A methionine on a surface loop of our target sits at the centre of this site, with side chains from two binder helices gathered around it. A leucine and a phenylalanine extend the greasy patch, and arginines line its edges. The target is a copper resistance protein of the CopC family, from Alphaproteobacteria.

Here is its sequence: MFNRLVPIAAIVTLATVSAAQAHTQLVSANPAPNSTVATAPGVYVLTFNERVLPRFVTLEVTGPGGAALHVADITVDPQNPARISAPVHGGGQPGVYRVAWTAAGSDMHRMSGSYTFTVRP

And here is our starting design, a 90-residue minibinder: SDEEWMFEKMEKIFEEDPDLALRIAALILDGNEEEFEKLKEKAKKLGPKGFIKALLKLFKNDEEKRELMKELIKYAGEKYEEKEEEEEEQ

Folding the sequences together gives this model.
């Protein structure tokens, strides 16, 4: 590559092609998408493919029968800005839970998604 | 001033990545994809400098949105700083 020691040293290519694919996507979560757990944790953790903007992160959790759970203040991990945490109250009832999220990252494009998990003691 | 700083930074972003500049505006306006497309059309009519002037005028007395704009500009600038360092190192 032109990626060496050069006085004309324009090394990183002209365009930032990789930036064109930087839509924010969920990589993993606890409770995990499509999983079955004996008990739901008191704090839900979602990890994205890139850093997320704290002001544009939202999280909604719906329990069995459509009950909205209380989601407390969402925090972005200062040591890993791709990871968010939120305390979630309620969730002891067996059944299917739905987690809906929104986030924005490096391309400033607001993304959203959802997943489910099941509580079966 | 804050306005002069924001204008200069947004102009640079607009030059290098117009869609990014428009996405910043859309986030500040709490807009969806339809709003982003409307902003793109406005930018075509006004040109980059005219669009940025209109945006700053819209938020002139909105401290919350002005602080948000500065935050988004700084986040975008961190990406530019990383790219500049790579180019200098090579």
């Amino acid at each position: 590559m032109f990626n060496r020691l050069v006085p004309i040293a324009a090394i990183v290519t002209l365009a930032t092609v990789s930036a064109a694919q930087a839509h924010t996507q969920l990589v993993s979560a606890n409770p995990a998408p499509n999983s079955t757990v004996a008990t739901a944790p008191g704090v839900y953790v979602l990890t994205f493919n890139e850093r997320v903007l704290p002001r544009f992160v939202t999280l909604e959790v719906t329990g069995p029968g459509g009950a909205a759970l209380h989601v407390a203040d969402i925090t972005v991990d200062p040591q890993n800005p791709a990871r968010i945490s939120a305390p979630v109250h309620g969730g002891g009832q067996p059944g299917v839970y739905r987690v809906a999220w929104t986030a924005a990252g490096s391309d400033m494009h607001r993304m959203s998604g959802s997943y489910t998990f099941t509580v079966r003691p | 001033s804050d306005e002069e700083w924001m204008f200069e930074k947004m102009e640079k972003i607009f030059e290098e990545d117009p869609d990014l500049a428009l996405r910043i505006a859309a986030l500040i306006l709490d807009g969806n994809e339809e709003e982003f497309e409307k902003l793109k059309e406005k930018a075509k009519k006004l040109g980059p400098k005219g669009f940025i002037k209109a945006l700053l005028k819209l938020f002139k007395n909105d401290e919350e949105k002005r602080e948000l704009m500065k935050e988004l500009i700084k986040y975008a600038g961190e990406k530019y700083e990383e790219k500049e360092e790579e180019e200098e190192e090579q």

Every structure we discuss is computed, and every change in binding is a prediction rather than a measurement.

From the binder's second helix, Leu20, Arg23, Ile24 and Leu27 surround that methionine, Met108. Binder Asp30 pairs with target Arg110, while the fifth helix lies across the target's Leu53, Arg55 and Phe56. All mutations are in the binder, and each mutant is built on the running best and compared with it.

## Mutant 1: positions 20, 33 and 71

We begin with leucine 20 to threonine, glutamate 33 to leucine and glutamate 71 to aspartate. By the model, this mutant is less likely to bind.

Originally, Leu20 rests against the target's Asp107 and Met108, Glu33 hydrogen-bonds to its His109, and Glu71 lies along its Arg55. Threonine offers less greasy surface, leucine cannot make that hydrogen bond, and aspartate has a shorter reach. Any of these could matter, but the mutant cannot be placed reliably on the target.

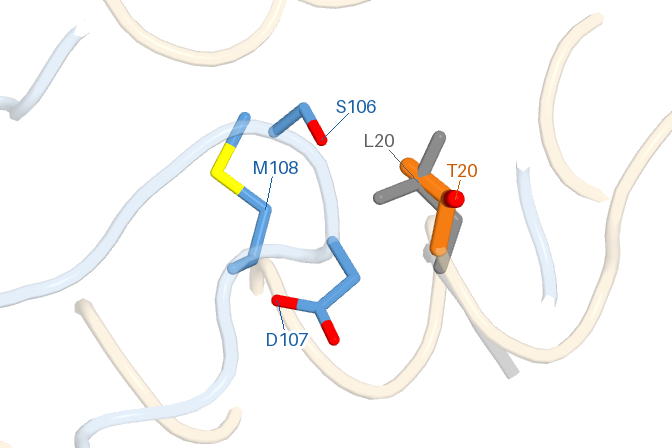
Leucine 20 to threonine, overlaid on the earlier pose, with the old side chain gray, the new one orange and target Ser106, Asp107 and Met108 blue. In every panel, a dashed line is a polar contact in that particular model; the text follows the consensus of the predictions, so the two can differ.

## Mutant 2: positions 27, 68 and 75

Next come leucine 27 to isoleucine, leucine 68 to valine and tyrosine 75 to glutamine. Binding becomes far less likely in the model.

The original residues cover much of the target's greasy patch: Leu27 touches Phe56, Met108 and Arg110, Leu68 meets Arg55 and Phe56, and Tyr75 spans Leu53 and Met108. Reshaping them all may spoil the fit, though we have no trustworthy complex to inspect.

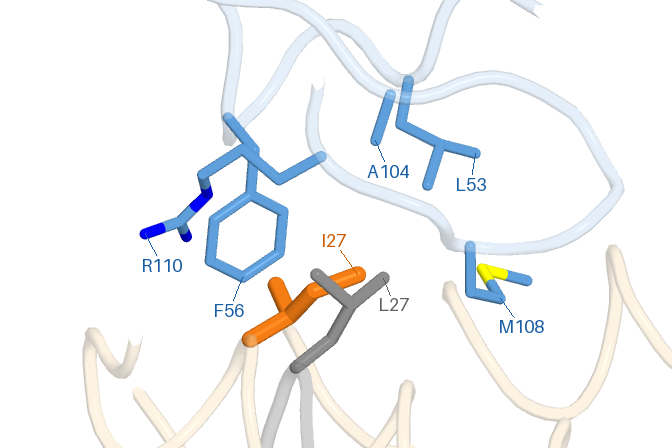
Leucine 27 to isoleucine, near target Phe56, Met108 and Arg110.

## Mutant 3: positions 75, 76 and 86

Now take tyrosine 75 to lysine, alanine 76 to leucine and glutamate 86 to aspartate. The model finds this one less likely to bind.

Its placement is uncertain, so we reason from the starting structure. Lysine would bring a charge toward the target's Leu53 and Met108, and leucine would add bulk where alanine only grazes Met108. Binder Glu86 has no lasting contact to lose.

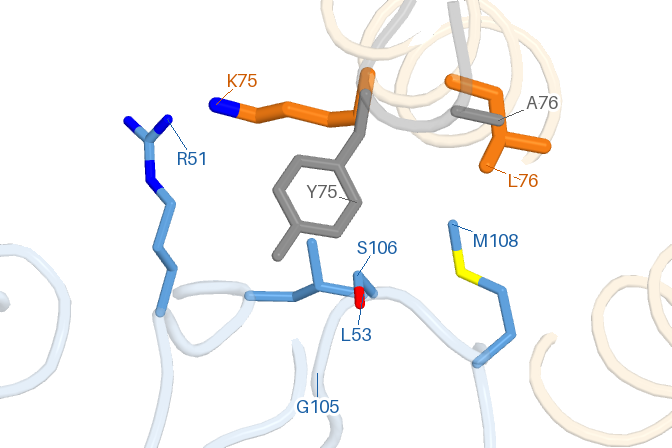
Tyrosine 75 to lysine and alanine 76 to leucine, beside target Arg51, Leu53 and Met108.

## Mutant 4: positions 20, 68 and 75

With leucine 20 to phenylalanine, leucine 68 to isoleucine and tyrosine 75 to phenylalanine, the predicted chance of binding is about the same.

Phe20 and Ile68 keep their predecessors' partners. Phe75 still covers the target's Leu53 and Met108, and also reaches Arg51 and Gly105. Meanwhile, binder Arg23 leaves Met108, and binder Glu33 loses its hydrogen bond to His109. Gains and losses may cancel, and we keep the starting design.

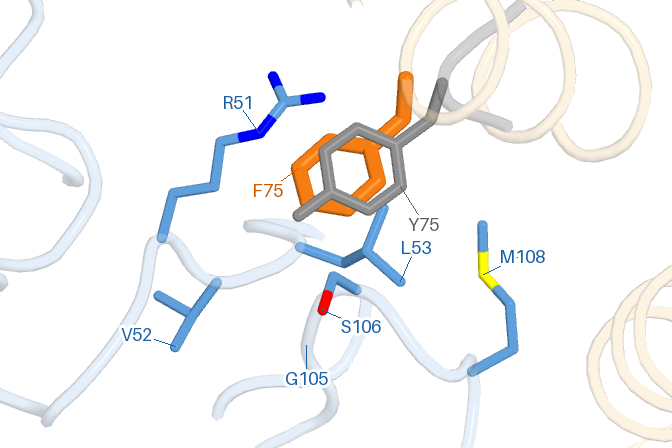
Tyrosine 75 to phenylalanine, among target Arg51, Leu53, Gly105 and Met108.

## Mutant 5: position 72

Here we have just leucine 72 to alanine. It is about as likely to bind, by the model, and is not kept.

The leucine lies against the target's Leu53 and Phe56, whereas the alanine touches Met108. Elsewhere, binder Leu27 gains contact with target Ala104, and binder Glu78 forms a salt bridge with target Arg51. A large side chain at 72 seems dispensable.

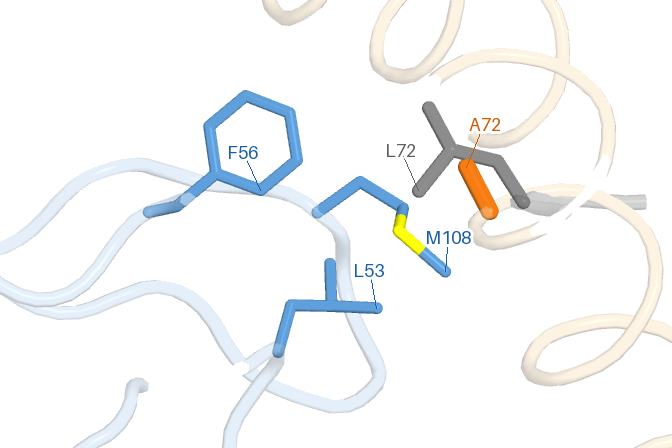
Leucine 72 to alanine, facing target Leu53, Phe56 and Met108.

## Mutant 6: positions 68, 72 and 82

This mutant combines leucine 68 to aspartate, leucine 72 to alanine and glutamate 82 to lysine. The model makes it far more likely to bind, and all three mutations enter the running best.

Where leucine simply leans on the target's Arg55, Asp68 forms a salt bridge with it and still touches Phe56. Ala72 only brushes the target, and position 82 has no steady contact before or after. Other binder residues engage too: Leu27 with target Ala104, Glu71 with target Leu53, and Glu64 with Arg55 through a backbone hydrogen bond. Since Ala72 alone changes little, the new charge pair is a plausible explanation, although its effect is not isolated.

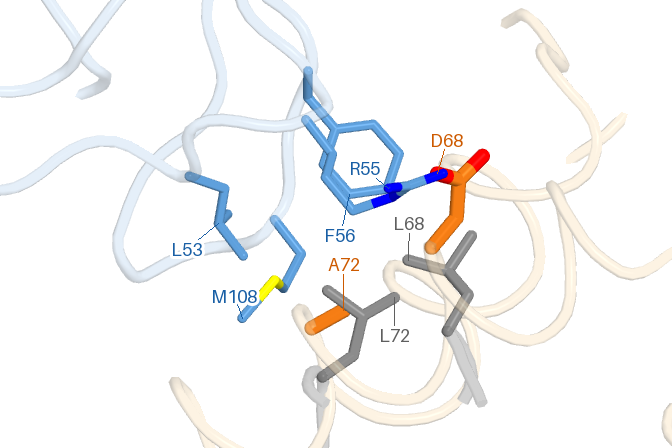
Leucine 68 to aspartate and leucine 72 to alanine, with target Leu53, Arg55, Phe56 and Met108.

## Mutant 7: positions 68 and 75

What about aspartate 68 to tyrosine with tyrosine 75 to glutamine? Predicted binding is far less likely.

Tyr68 still touches the target's Arg55 and Phe56 but cannot form a salt bridge. Binder Glu71 picks one up with Arg55, while Glu64 loses its backbone hydrogen bond. Gln75 gives up the tyrosine's hydrogen bonds to the target backbone at Arg51 and Ser106, and covers less of the surface. Either mutation could be responsible.

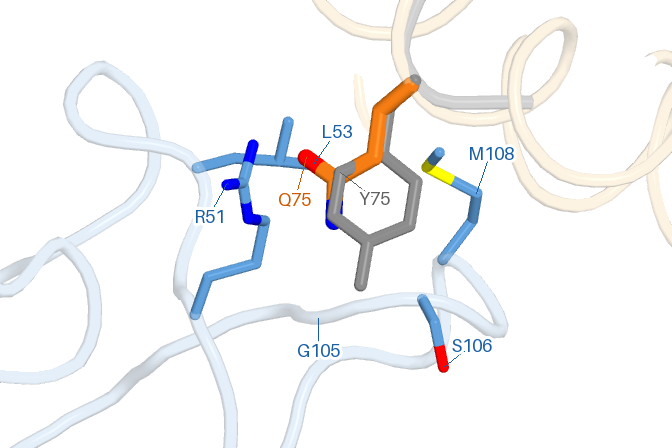
Tyrosine 75 to glutamine near target Arg51, Leu53, Ser106 and Met108, with the old binder overlaid on the new pose.

## Mutant 8: positions 27, 30 and 72

We turn to leucine 27 to phenylalanine, aspartate 30 to asparagine and alanine 72 to proline. This combination is far less likely to bind, according to the model.

No dependable arrangement emerges, leaving us with general chemistry. Proline tends to disrupt helices, asparagine removes the charge that pairs with target Arg110, and phenylalanine needs more room than Leu27 among the target's Phe56, Ala104 and Met108.

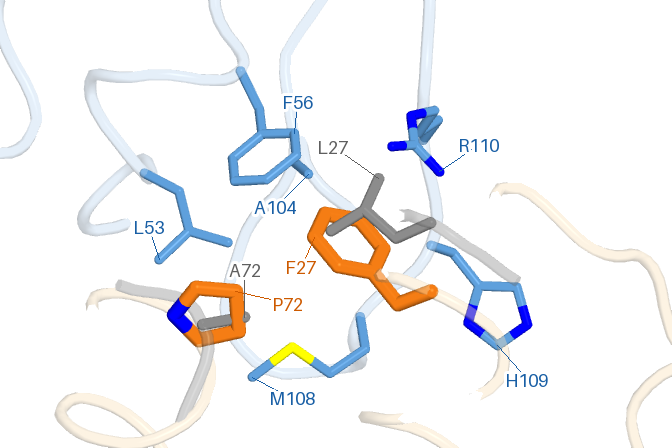
Leucine 27 to phenylalanine and alanine 72 to proline, with target Leu53, Phe56, Met108 and Arg110.

## Mutant 9: position 64

Changing glutamate 64 to aspartate leaves the modelled likelihood of binding essentially level.

The shorter acid keeps the backbone hydrogen bond to target Arg55 and adds a salt bridge. Perhaps that adds little because binder Asp68 already pairs with the same arginine. The running best retains glutamate.

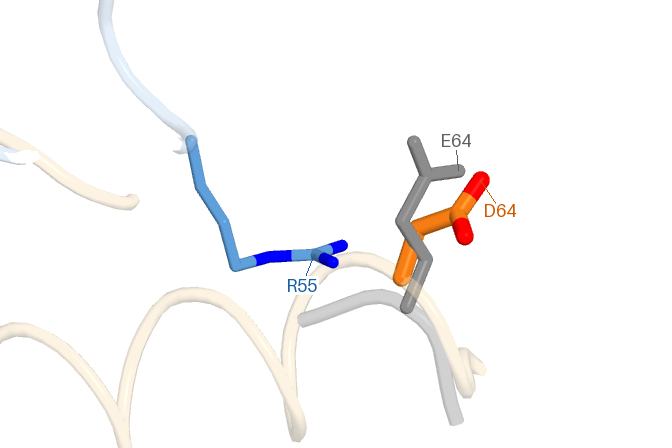
Glutamate 64 to aspartate, next to target Arg55.

## Mutant 10: position 75

Now consider tyrosine 75 to valine. By the model it is more likely to bind, and it becomes the running best.

Valine keeps contact with the target's Arg51, Leu53 and Met108, but surrenders Gly105, Ser106 and the tyrosine's hydrogen bonds. So those bonds are not essential in the prediction. A compact nonpolar group may sit more comfortably here, though the contacts alone do not explain the gain.

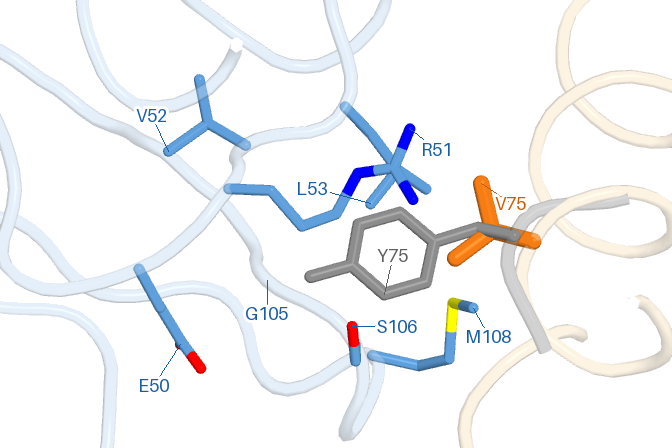
Tyrosine 75 to valine, among target Arg51, Leu53, Gly105, Ser106 and Met108.

## Mutant 11: position 24

A single mutation, isoleucine 24 to phenylalanine, makes binding far less likely in the model.

Isoleucine nestles against target Met108, while the larger ring scarcely meets it. Both side chains are hydrophobic, so the likely issue is shape: the rigid ring may be unable to settle beside the methionine.

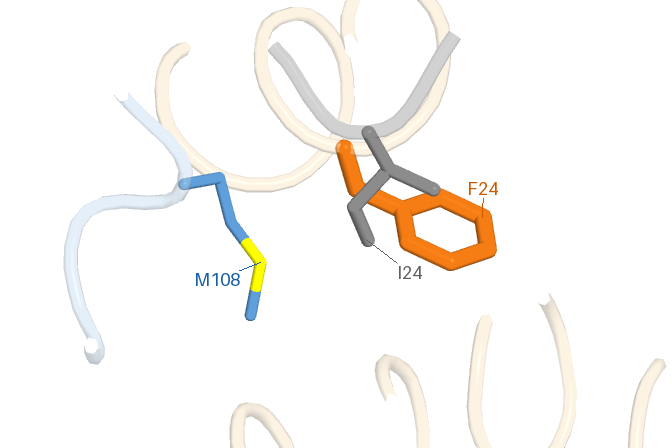
Isoleucine 24 to phenylalanine, beside target Met108.

## Mutant 12: positions 64 and 68

Pair glutamate 64 to aspartate with aspartate 68 to isoleucine, and the model says the design is far less likely to bind.

Ile68 touches the target's Arg55 and Phe56 without pairing charges, and Asp64 trades a backbone hydrogen bond for a salt bridge to Arg55. Binder Glu67 loses contact with Arg55, and binder Leu27 loses its backbone hydrogen bond to target Arg110. Because Asp64 alone is neutral in mutant 9, suspicion falls on position 68. An acid one helical turn away apparently cannot stand in for it.

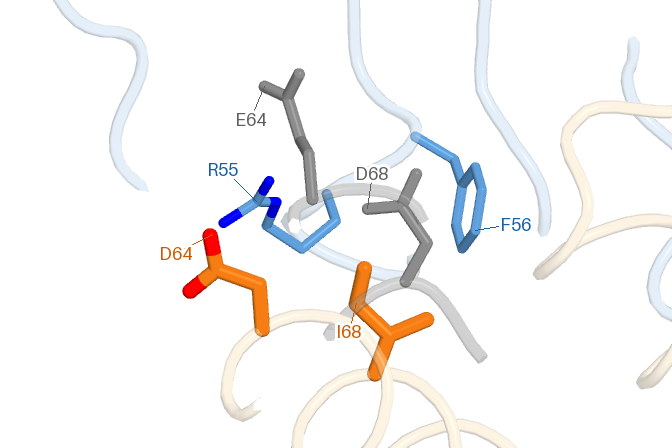
Aspartate 68 to isoleucine and glutamate 64 to aspartate, with target Arg55 and Phe56.

## Mutant 13: positions 24, 30 and 71

Here are isoleucine 24 to alanine, aspartate 30 to methionine and glutamate 71 to phenylalanine. Together they make predicted binding far less likely.

Ala24 still meets target Met108, with less surface to offer. Met30 loses the salt bridge and only skims target Arg110. Phe71 adds contact with target Phe56 but forfeits the glutamate's hydrogen bond to the Arg55 backbone. Binder Glu67 and Val75 also lose touch with Arg55 and Arg51, respectively. We cannot separate these costs.

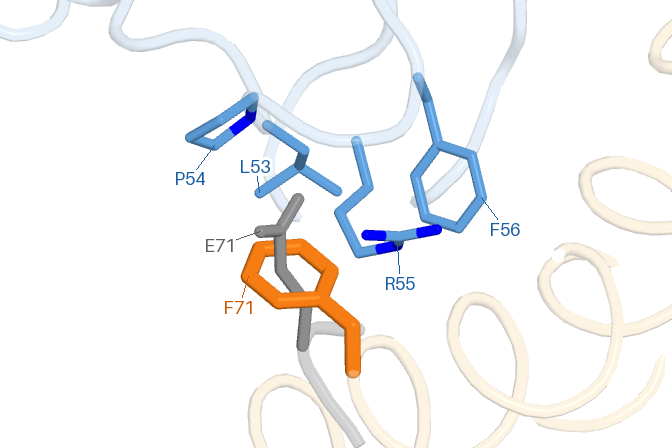
Glutamate 71 to phenylalanine, along target Leu53, Pro54, Arg55 and Phe56.

## Mutant 14: positions 71 and 75

Next is glutamate 71 to tryptophan with valine 75 to tyrosine. The model judges it far less likely to bind.

Glu71 follows the target's Leu53, Pro54 and Arg55 and hydrogen-bonds to the backbone, whereas tryptophan merely touches Arg55. Binder Glu64 and Glu67 lose their hold on that arginine. Tyr75 regains its hydrogen bond to the backbone of target Arg51, but it reverses a favorable mutation, so both changes may contribute.

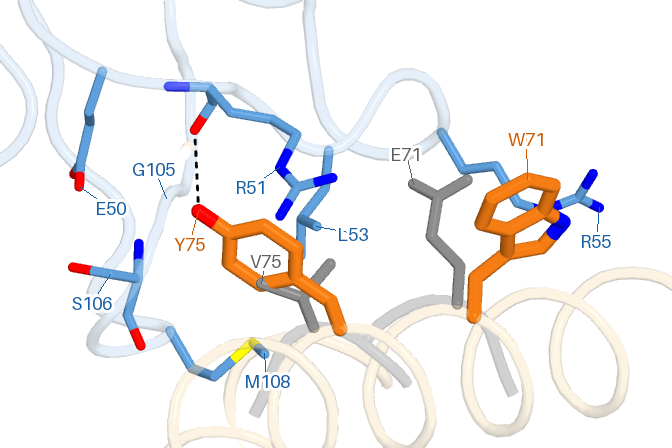
Valine 75 to tyrosine and glutamate 71 to tryptophan near target Arg51, Leu53, Arg55 and Met108, with the old binder overlaid on the new pose.

## Mutant 15: positions 20, 27 and 71

Three aromatics arrive together: leucine 20 to tyrosine, leucine 27 to phenylalanine and glutamate 71 to tyrosine. The result is less likely to bind, by the model.

Tyr20 adds a hydrogen bond to the backbone of target Ser106, and Phe27 preserves the leucine's contacts. Tyr71 gains the target's Phe56 but loses Pro54 and the bond to the Arg55 backbone. Binder Ile24 comes away from Met108, and Val75 from Arg51, suggesting that the rings displace their neighbours.

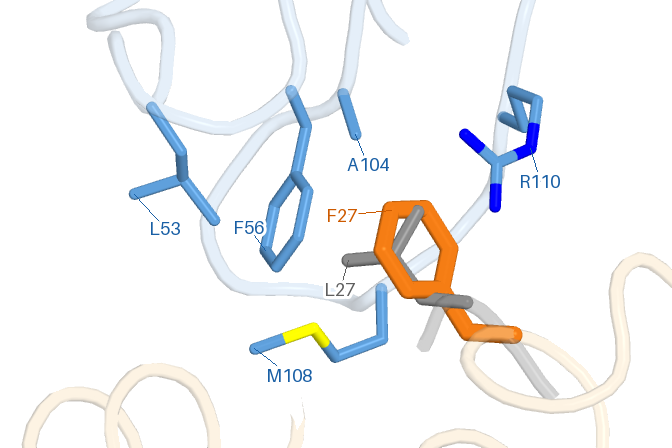
Leucine 27 to phenylalanine, among target Phe56, Ala104, Met108 and Arg110.

## Mutant 16: position 30

With aspartate 30 to asparagine alone, the model finds binding about equally likely.

The salt bridge to target Arg110 becomes a hydrogen bond, so a neutral polar partner seems sufficient. This also points toward the other two mutations as the trouble in mutant 8. Asp30 stays in the running best.

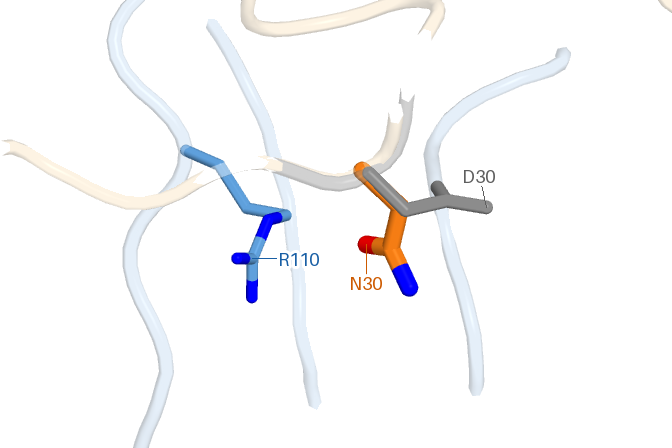
Aspartate 30 to asparagine, facing target Arg110.

## Mutant 17: positions 26 and 28

Now we have alanine 26 to asparagine and isoleucine 28 to valine. Binding is more likely in the model, and both are carried forward.

Position 26 has no persistent target contact in either form. Ile28 rests on target Phe56, which valine only grazes, and binder Glu64 and Glu67 lose interactions with target Arg55. These contacts do not account for the improvement, and neither mutation can take the credit alone.

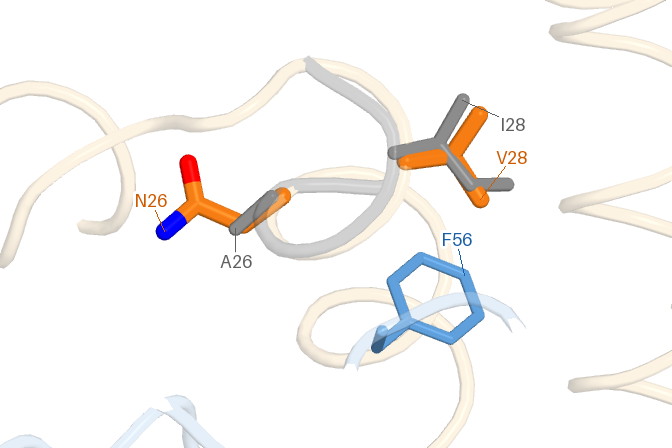
Isoleucine 28 to valine and alanine 26 to asparagine, with target Phe56.

## Mutant 18: position 29

Changing leucine 29 to methionine makes no appreciable difference to the predicted chance of binding, so leucine stays.

Neither side chain steadily engages the target. Elsewhere, binder Arg23 hydrogen-bonds to the backbone of target Asp107, Val28 settles against target Phe56, and Glu64 recovers its backbone hydrogen bond to target Arg55. Added contacts, we see, need not improve a prediction.

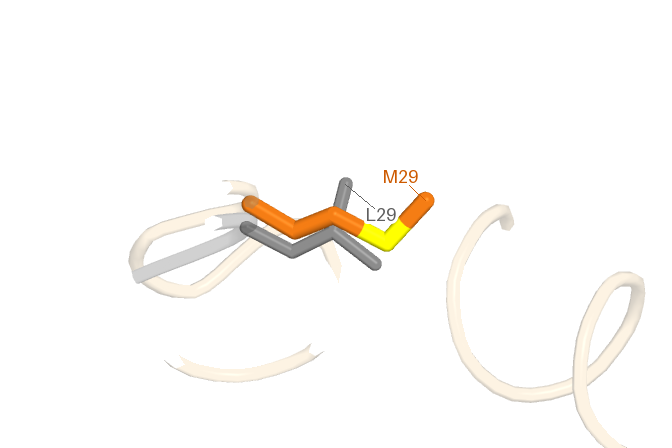
Leucine 29 to methionine, with no target residue near enough to show.

## What the target wants

Our best design overall is mutant 17: SDEEWMFEKMEKIFEEDPDLALRIANLVLDGNEEEFEKLKEKAKKLGPKGFIKALLKLFKNDEEKREDMKEAIKVAGEKYEKKEEEEEEQ

It carries Asn26, Val28, Asp68, Ala72, Val75 and Lys82. By the model it is far more likely to bind than the start, and its interface is predicted with confidence.

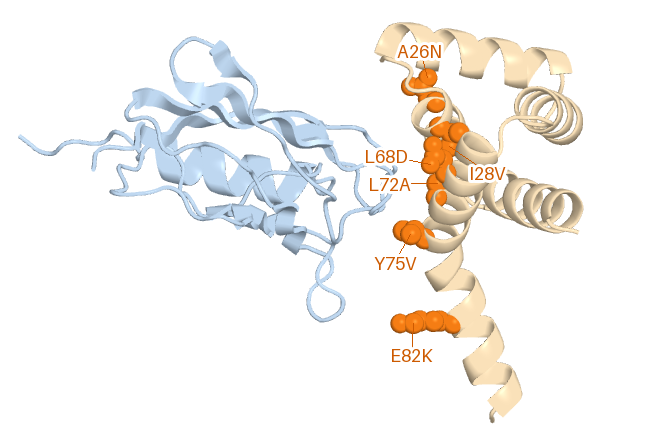
The final complex, with the target pale blue, the binder pale orange and side chains that differ from the start as orange spheres.

At the centre, the predictions favor nonpolar side chains of modest size. Binder Leu20, Ile24, Leu27 and Val75 surround target Met108, helped by Arg23, with Leu27 extending to Phe56 and Val75 to Leu53. Valine does better than tyrosine at 75, and alanine is enough at 72.

Around the edge, they favor polar partners for the target's arginines. The strongest case is for aspartate at binder position 68, facing Arg55. In the final complex, Glu64 also pairs with that arginine, Glu71 hydrogen-bonds to its backbone, and Glu78 pairs with target Arg51. Opposite Arg110, either aspartate or asparagine serves at position 30.

The predictions argue most directly against phenylalanine at 24. With less certainty, because the mutations come in groups, they also discourage hydrophobic replacements for Asp68, aromatic rings at 71, proline at 72, and lysine or glutamine at 75. What they favor is a compact, greasy fit around the methionine, with an acid well placed beside Arg55.